# Side-chain choices in a minibinder against a BrnT family toxin

The starting design is a helical minibinder of 67 residues, modelled with its fourth helix lying across the strands and neighbouring helix of its target, a bacterial BrnT family toxin.

Starting design: MLTPEEILEKADKLAKSKDWAKELDKFFKGYSLEQLYEVEEVIKALGPEKYIKVDIILQAEILRKEQ

Target: MAKARFEWDSKKDQENQRKHGVSFAKAQFAFADPDRVIAEDFSHSSSERRYYCFGWVEGGVMTVRFTYRDDLIRIFGAGYWRKGKETYERERPIHGRTSRKAEGRS

In silico complex, binder last:
């Protein structure tokens, strides 16, 4: 099968577990949520773009911060944060996003 | 039947849309895991840095299908 699709710094992973109670091994599964929301993090001057994935993992909406490096999704932060949960809930396909016409009773 | 290169070409067009993640997710849902692995190989051969958004969603769909 394909080799690893996700990578991370093990020290960053240990730190994230201490600070936020979330491992990056668990965070990767936010990507498997069919309702996940992926968004770009627009910074003013970075050659390496950063992204968020908001996805359901083990009873809540997890925010996963990642970049793309060396052909892999590189996770560098994760947690259950209110702003990410709000974004997920606003963007969910079930939240009347099936179509503009459906929202207007068409 | 589309070749892996043709699948990638179509995905790349969707990657340029405003709602690229949802469009790509819907698109890749319709392919088998084996076809997605073939697209992954094409991306690797052509230069993954050109297809970042495509590959992000491709990897997410592969993960889902492997569950």
């Amino acid at each position: 099968m394909a080799k690893a699709r996700f990578e991370w710094d093990s020290k960053k992973d240990q730190e994230n577990q201490r600070k936020h109670g979330v491992s990056f091994a668990k965070a990767q599964f936010a990507f498997a949520d069919p309702d996940r929301v992926i968004a770009e993090d627009f910074s003013h001057s970075s050659s390496e773009r950063r992204y968020y994935c908001f996805g359901w993992v083990e009873g809540g909406v997890m925010t996963v911060r990642f970049t793309y490096r060396d052909d892999l999704i590189r996770i560098f932060g994760a947690g259950y944060w209110r702003k990410g949960k709000e974004t997920y809930e606003r963007e969910r396909p079930i939240h009347g996003r099936t179509s503009r016409k459906a929202e207007g009773r068409s | 039947m589309l070749t892996p290169e043709e699948i990638l070409e179509k995905a790349d067009k969707l990657a340029k849309s405003k709602d690229w993640a949802k469009e790509l997710d819907k698109f890749f849902k319709g392919y088998s895991l084996e076809q997605l692995y073939e697209v992954e190989e094409v991306i690797k051969a052509l230069g993954p840095e050109k297809y970042i958004k495509v590959d992000i969603i491709l990897q997410a769909e592969i993960l889902r299908k492997e569950q």

Every structure and outcome described here comes from computation, so the verdicts reflect predicted interfaces and not measured binding.

Along binder helix 4, I52, I56 and I57 cover a patch formed by target strand residues I38, Y51, F66 and Y68, while binder A60 and L63 meet target F6, F31 and A32. Around this nonpolar centre, binder K22, D25 and K53 form salt bridges with target E91, R36 and E40, respectively. Binder E40 and E66 pair with R5 in a target loop.

## Trial 1

Problem: What does I56A, in binder helix 4, do to the starting design?

Solution: The modelled interface deteriorates sharply. Binder I56 rests against target Y51, F66 and Y68, and with alanine there, no reliable pose is predicted. A methyl group is probably too small to fill this aromatic patch.

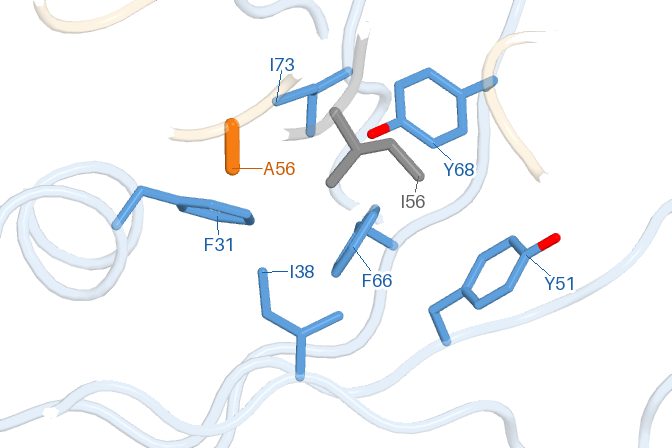
Binder I56A near target Y51, F66 and Y68, with the old side chain in gray, the new one in orange and target residues in blue. Here and below, any dashes link polar atoms that lie close in one sampled model; the description keeps to bonds found in a majority of the models.

## Trial 2

Problem: How does the starting design respond to A60Y+E66W in helix 4?

Solution: A large deterioration follows. Binder A60 originally touches target F31 and binder E66 pairs with target R5, but the variant cannot be placed with confidence. Crowding at position 60 or the loss of charge at 66 could be responsible.

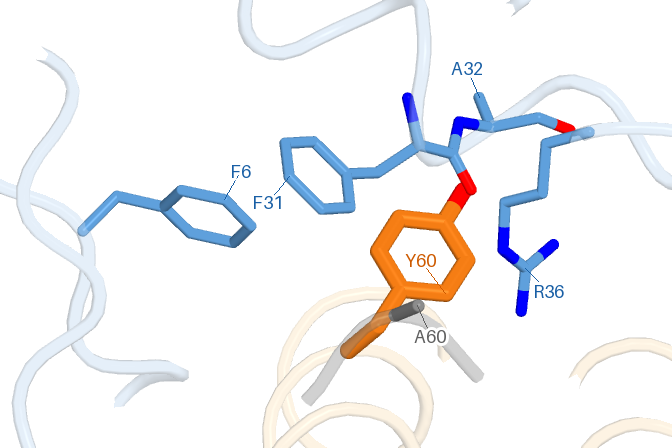
Binder A60Y with target F6, F31, A32 and R36.

## Trial 3

Problem: What happens when I56Q puts an amide in helix 4?

Solution: The interface deteriorates severely. The packing of binder I56 against target Y51, F66 and Y68 gives way to an uncertain pose. Glutamine has more bulk than alanine, but its polar end is likely a poor match for these rings.

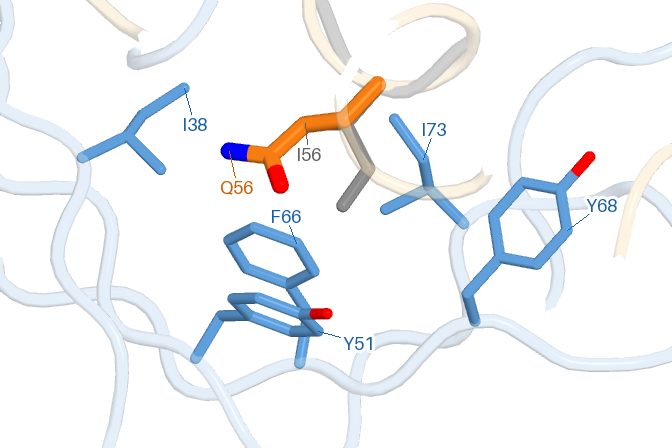
Binder I56Q, laid onto the earlier pose, near target Y51, F66 and Y68.

## Trial 4

Problem: How does K22E+I56R, in helices 2 and 4, compare with the start?

Solution: It deteriorates greatly. No dependable pose replaces the one in which binder K22 pairs with target E91 and binder I56 meets the aromatic patch. Glutamate may repel E91, and burying arginine's charge is usually costly, but their effects are not separated here.

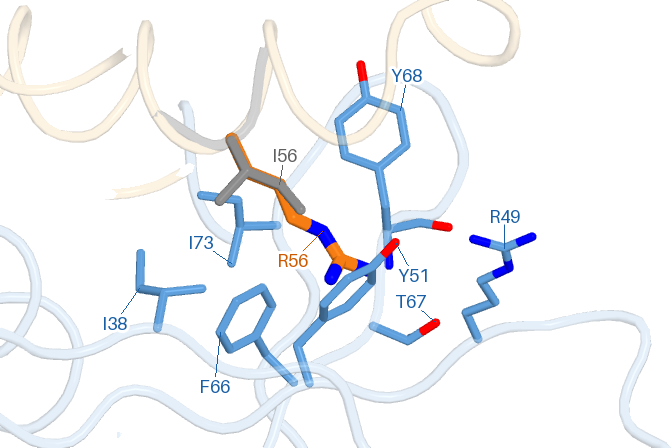
Binder I56R, superimposed on the earlier pose, with target R49, Y51, F66 and Y68.

## Trial 5

Problem: What follows from I52A+K53I, at adjacent positions in helix 4?

Solution: The modelled interface deteriorates by a wide margin. Binder A52 keeps isoleucine's contact with target Y68 but no longer reaches target Y51. Binder I53 now touches that ring, giving up lysine's salt bridge to target E40, and binder W20 loses its contact with the same ring. The relocated nonpolar bulk apparently cannot cover these losses.

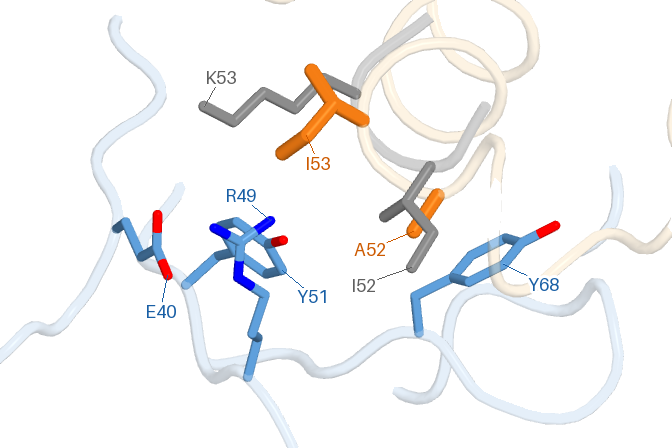
Binder I52A+K53I beside target E40, R49, Y51 and Y68.

## Trial 6

Problem: What is the effect of Y37G+E40W in binder helix 3?

Solution: The interface holds about level. Binder Y37 only grazes target R5, as G37 does target A2, while binder W40 lies against R5 in place of a salt bridge. The pose shifts, and binder I56 trades target Y51 for F31. Gains and losses may cancel, and the start remains the best design so far.

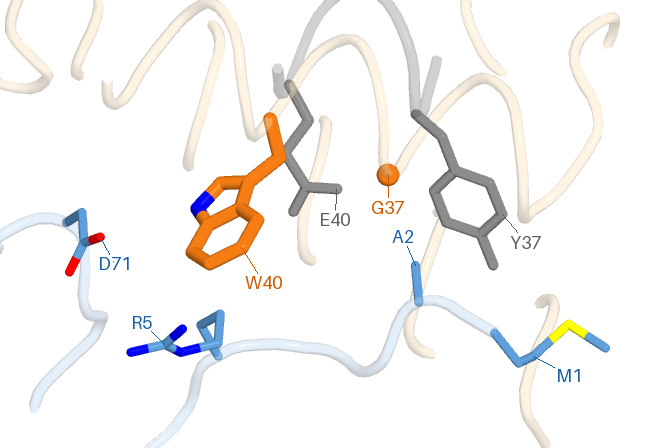
Binder Y37G+E40W near target A2, R5 and D71.

## Trial 7

Problem: How does the design fare with K22D+Q67W, in helix 2 and at the binder's tail?

Solution: Its interface deteriorates. The salt bridge from binder K22 to target E91 becomes a meeting of like charges, although D22 pairs with target R92. Binder W67 rests on target F29 as glutamine does. The charge reversal is a plausible cause, but it is not tested alone.

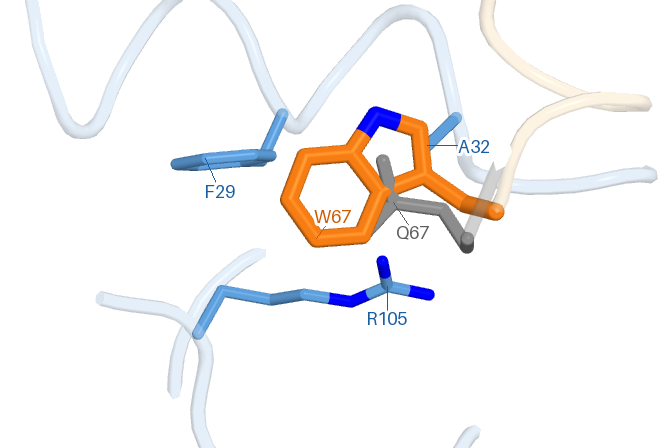
Binder Q67W with target F29, A32 and R105.

## Trial 8

Problem: What comes of D55S+R64K in helix 4?

Solution: The result is essentially unchanged, and neither mutation is kept. Binder S55 stays against target Y68 without aspartate's hydrogen bond. Binder K64 loses arginine's contact with target A32 but remains by target P34 and R36. These positions seem to tolerate smaller polar side chains, at least together.

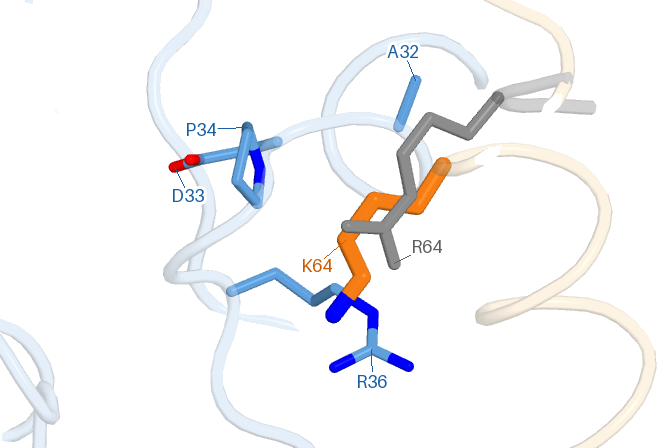
Binder R64K alongside target A32, P34 and R36.

## Trial 9

Problem: Q59R adds a positive charge to helix 4. How does the interface respond?

Solution: It deteriorates. Binder Q59 lies against target R5 and hydrogen-bonds to it, whereas R59 turns to target D71, forming a salt bridge and a hydrogen bond to its backbone. These contacts look favorable, so leaving R5 may cost more than they return.

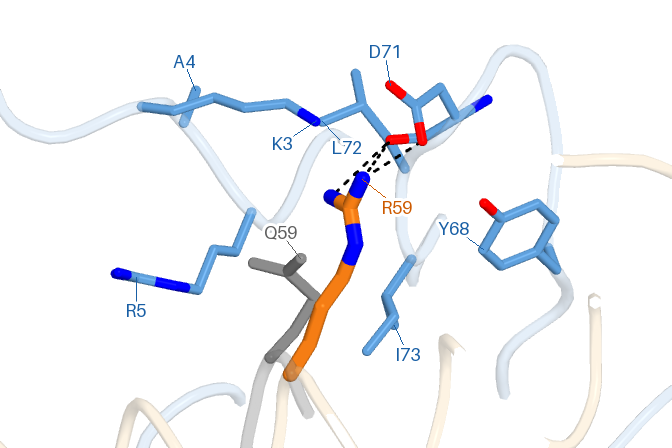
Binder Q59R among target R5, D71 and I73.

## Trial 10

Problem: Where does I52L+E66K, in helix 4, stand against the start?

Solution: The deterioration is large. Binder L52 still meets target Y51 and Y68, but binder W20 and I56 lose target Y51. Binder K66 gives up glutamate's salt bridge to target R5 and finds no lasting partner. Altered side-chain shape, reversed charge or both could be at work.

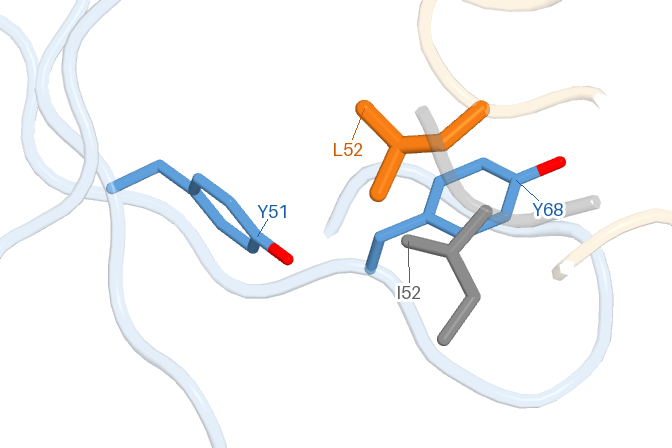
Binder I52L with target Y51 and Y68.

## Trial 11

Problem: What does I56L+A60F do in the middle of helix 4?

Solution: The modelled interface deteriorates steeply. Binder L56 keeps isoleucine's aromatic partners, and binder F60 reaches beyond target F31 to R36, I38, F66 and I73. Yet the pose shifts, parting binder I52 from target Y68 and binder E40 from target R5. The ring may act as a wedge, though leucine could also contribute.

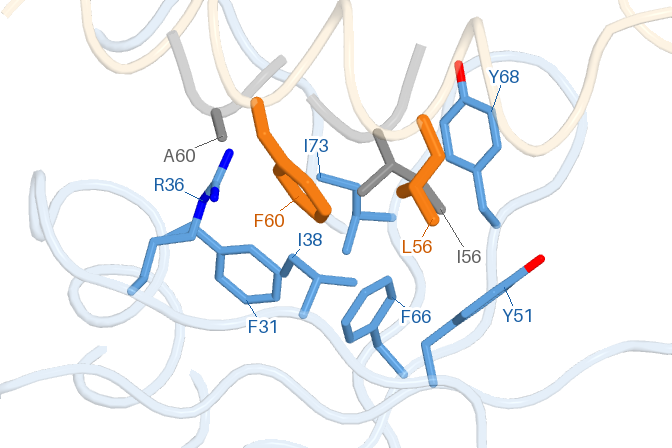
Binder I56L+A60F amid target F31, I38, Y51, F66 and Y68.

## Trial 12

Problem: How does I56M+I57K, in helix 4, affect the design?

Solution: The interface deteriorates heavily. The binder's original isoleucines cover the target's aromatic patch and I38, and without them the prediction settles on no trustworthy arrangement. A flexible methionine and a charged lysine probably fit this nonpolar surface less well.

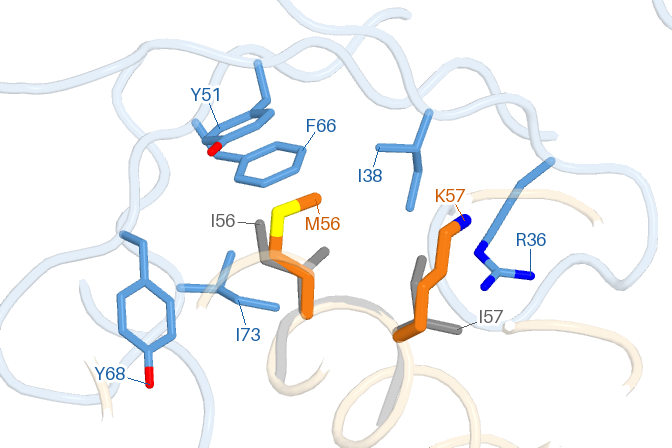
Binder I56M+I57K, overlaid on the earlier pose, near target I38, Y51, F66 and Y68.

## Trial 13

Problem: What is the outcome of Y37L+I56M, in helices 3 and 4?

Solution: A severe deterioration results. Binder L37 only brushes target R5, like the tyrosine before it, and binder M56 retains target Y51, F66 and Y68. However, binder W20 loses target Y51 and binder K53 loses target E40. Isoleucine's shape may help seat its neighbours, although methionine is not tested alone.

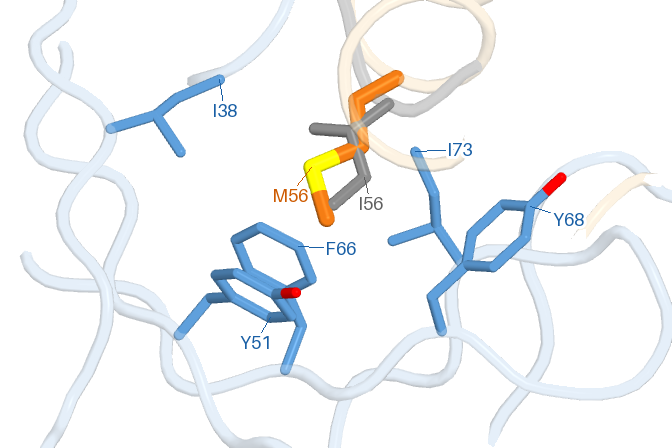
Binder I56M beside target Y51, F66 and Y68.

## Trial 14

Problem: What happens with E40Q+Q59K, in binder helices 3 and 4?

Solution: The modelled interface improves, making this the best design so far. Binder Q40 touches target R5 without the former salt bridge. Binder K59 drops glutamine's hydrogen bond to R5 but stays against it, while reaching target I73 and hydrogen-bonding to the backbone of target D71. Unlike arginine in trial 9, lysine engages D71 without leaving R5, which may help, though the credit belongs to the pair.

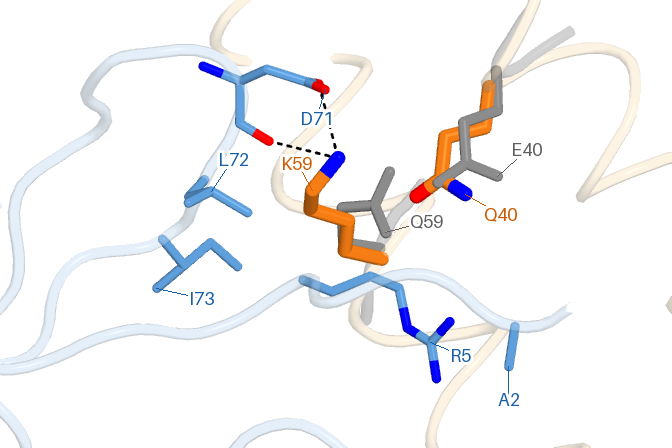
Binder E40Q+Q59K with target R5, D71 and I73.

## Trial 15

Problem: With E40Q+Q59K carried forward, what does A60Y alone do in helix 4?

Solution: The interface deteriorates drastically. Binder A60 sits against target F31, and tyrosine leaves the complex without a credible pose. This single mutation suggests that there is little room here, consistent with trials 2 and 11.

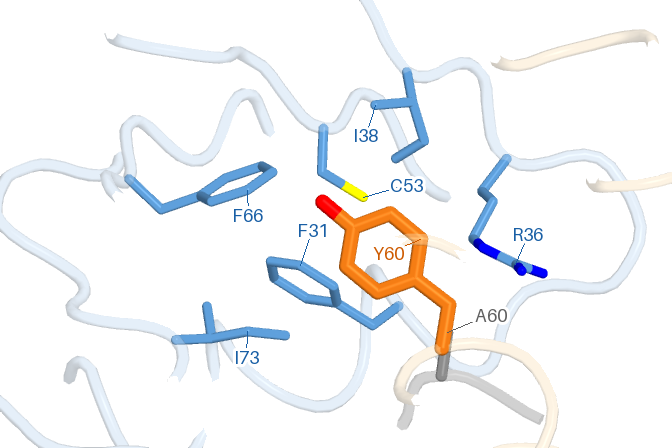
Binder A60Y near target F31, R36, I38 and F66.

## Trial 16

Problem: How does I62K, in helix 4, change the design carrying E40Q+Q59K?

Solution: The interface improves, and I62K is kept. Binder I62 rests on target R5, whereas K62 places a like charge near it, so the local contact does not explain the gain. Elsewhere, binder K29 hydrogen-bonds to the backbone of target P34 and binder E49 pairs with target R49, while binder P48 leaves target Y68 and D71. The benefit may be indirect.

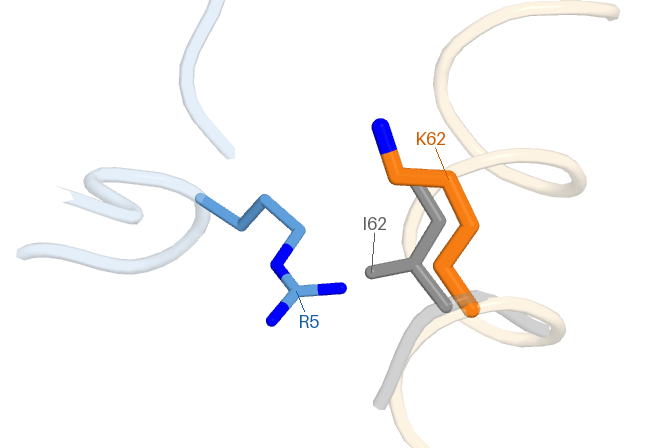
Binder I62K next to target R5.

## Trial 17

Problem: What follows when K29D+K59Q, in helices 2 and 4, is applied to the best design so far?

Solution: The modelled interface deteriorates, so both lysines stay. Binder D29 loses the hydrogen bond to the backbone of target P34. Binder Q59 keeps target R5 and the D71 backbone but no longer reaches I73. Either loss could matter, as could the vanished salt bridge between binder K44 and target D71.

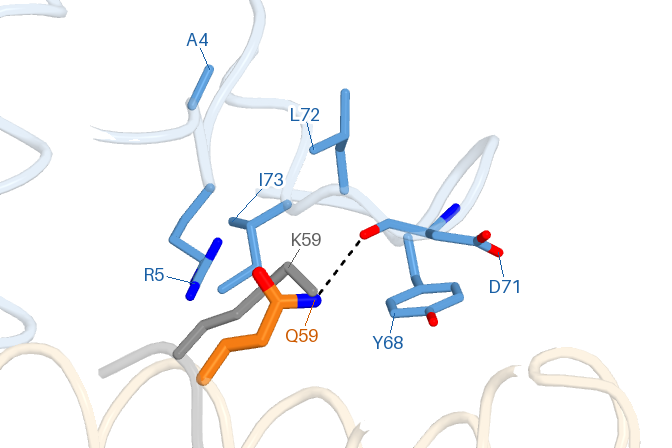
Binder K59Q with target R5, D71 and I73.

## Trial 18

Problem: How does Q40E+L46R, in binder helix 3, compare with the best design so far?

Solution: It improves the modelled interface, and both mutations are kept. Neither position holds a persistent target contact just before or after the change. Binder K53 regains its salt bridge to target E40 and binder P48 returns to target D71, while binder K44 and E49 lose their salt bridges. These contacts offer no clear explanation.

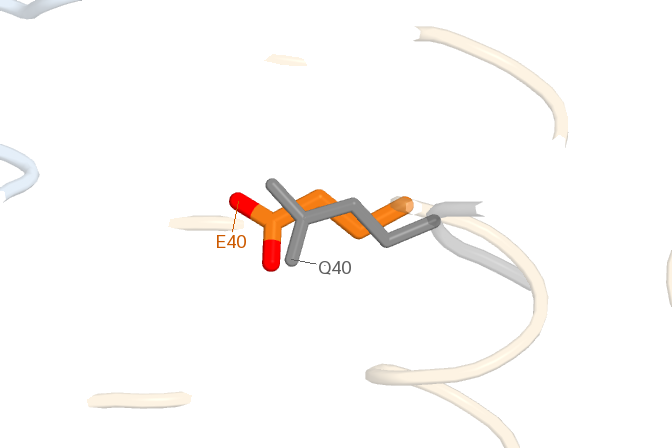
Binder Q40E, with no target residue close enough to be drawn.

## The best design and what this target favors

The best design overall comes from trial 18: MLTPEEILEKADKLAKSKDWAKELDKFFKGYSLEQLYEVEEVIKARGPEKYIKVDIILKAEKLRKEQ

It differs from the start by L46R+Q59K+I62K, since binder position 40 is glutamate again. Its interface is predicted with confidence and is greatly improved over the start.

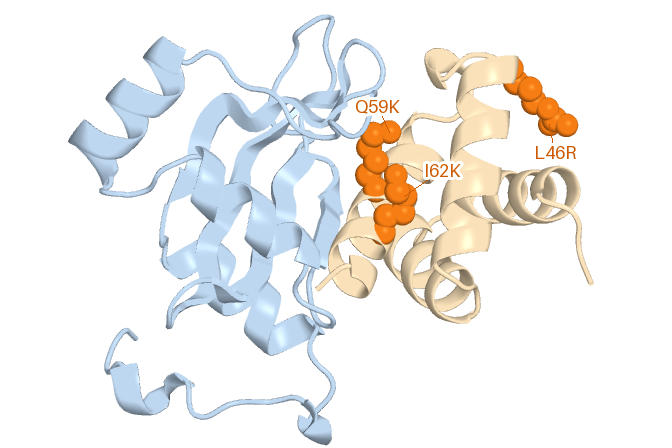
The whole final complex, with the target in pale blue, the binder in pale orange and side chains that differ from the start as orange spheres.

The predictions favor a closely fitted nonpolar face on binder helix 4. Position 56 prefers isoleucine against target I38, Y51, F66 and Y68, and position 60 prefers a small alanine beside target F31. Binder I52, I57 and L63 complete this face, although the first two are changed only in pairs and the last is untested.

At the rim, the favored design has binder K59 spanning target R5, D71 and I73, and binder K29 reaching the backbone of target P34. Binder K22, K53 and E66 complement target E91, E40 and R5, respectively, while binder D25 and E61 pair with target R36. The predictions also favor binder K62, and R46 together with E40, for reasons the contacts leave open.

The clearest things to avoid are alanine or glutamine at binder position 56, tyrosine at 60 and arginine at 59. Paired mutations also caution against other replacements for binder I52 or I56 and against charge reversals at 22 and 66. At the centre of this interface, the predictions favor a matching shape over a larger side chain that touches more of the target.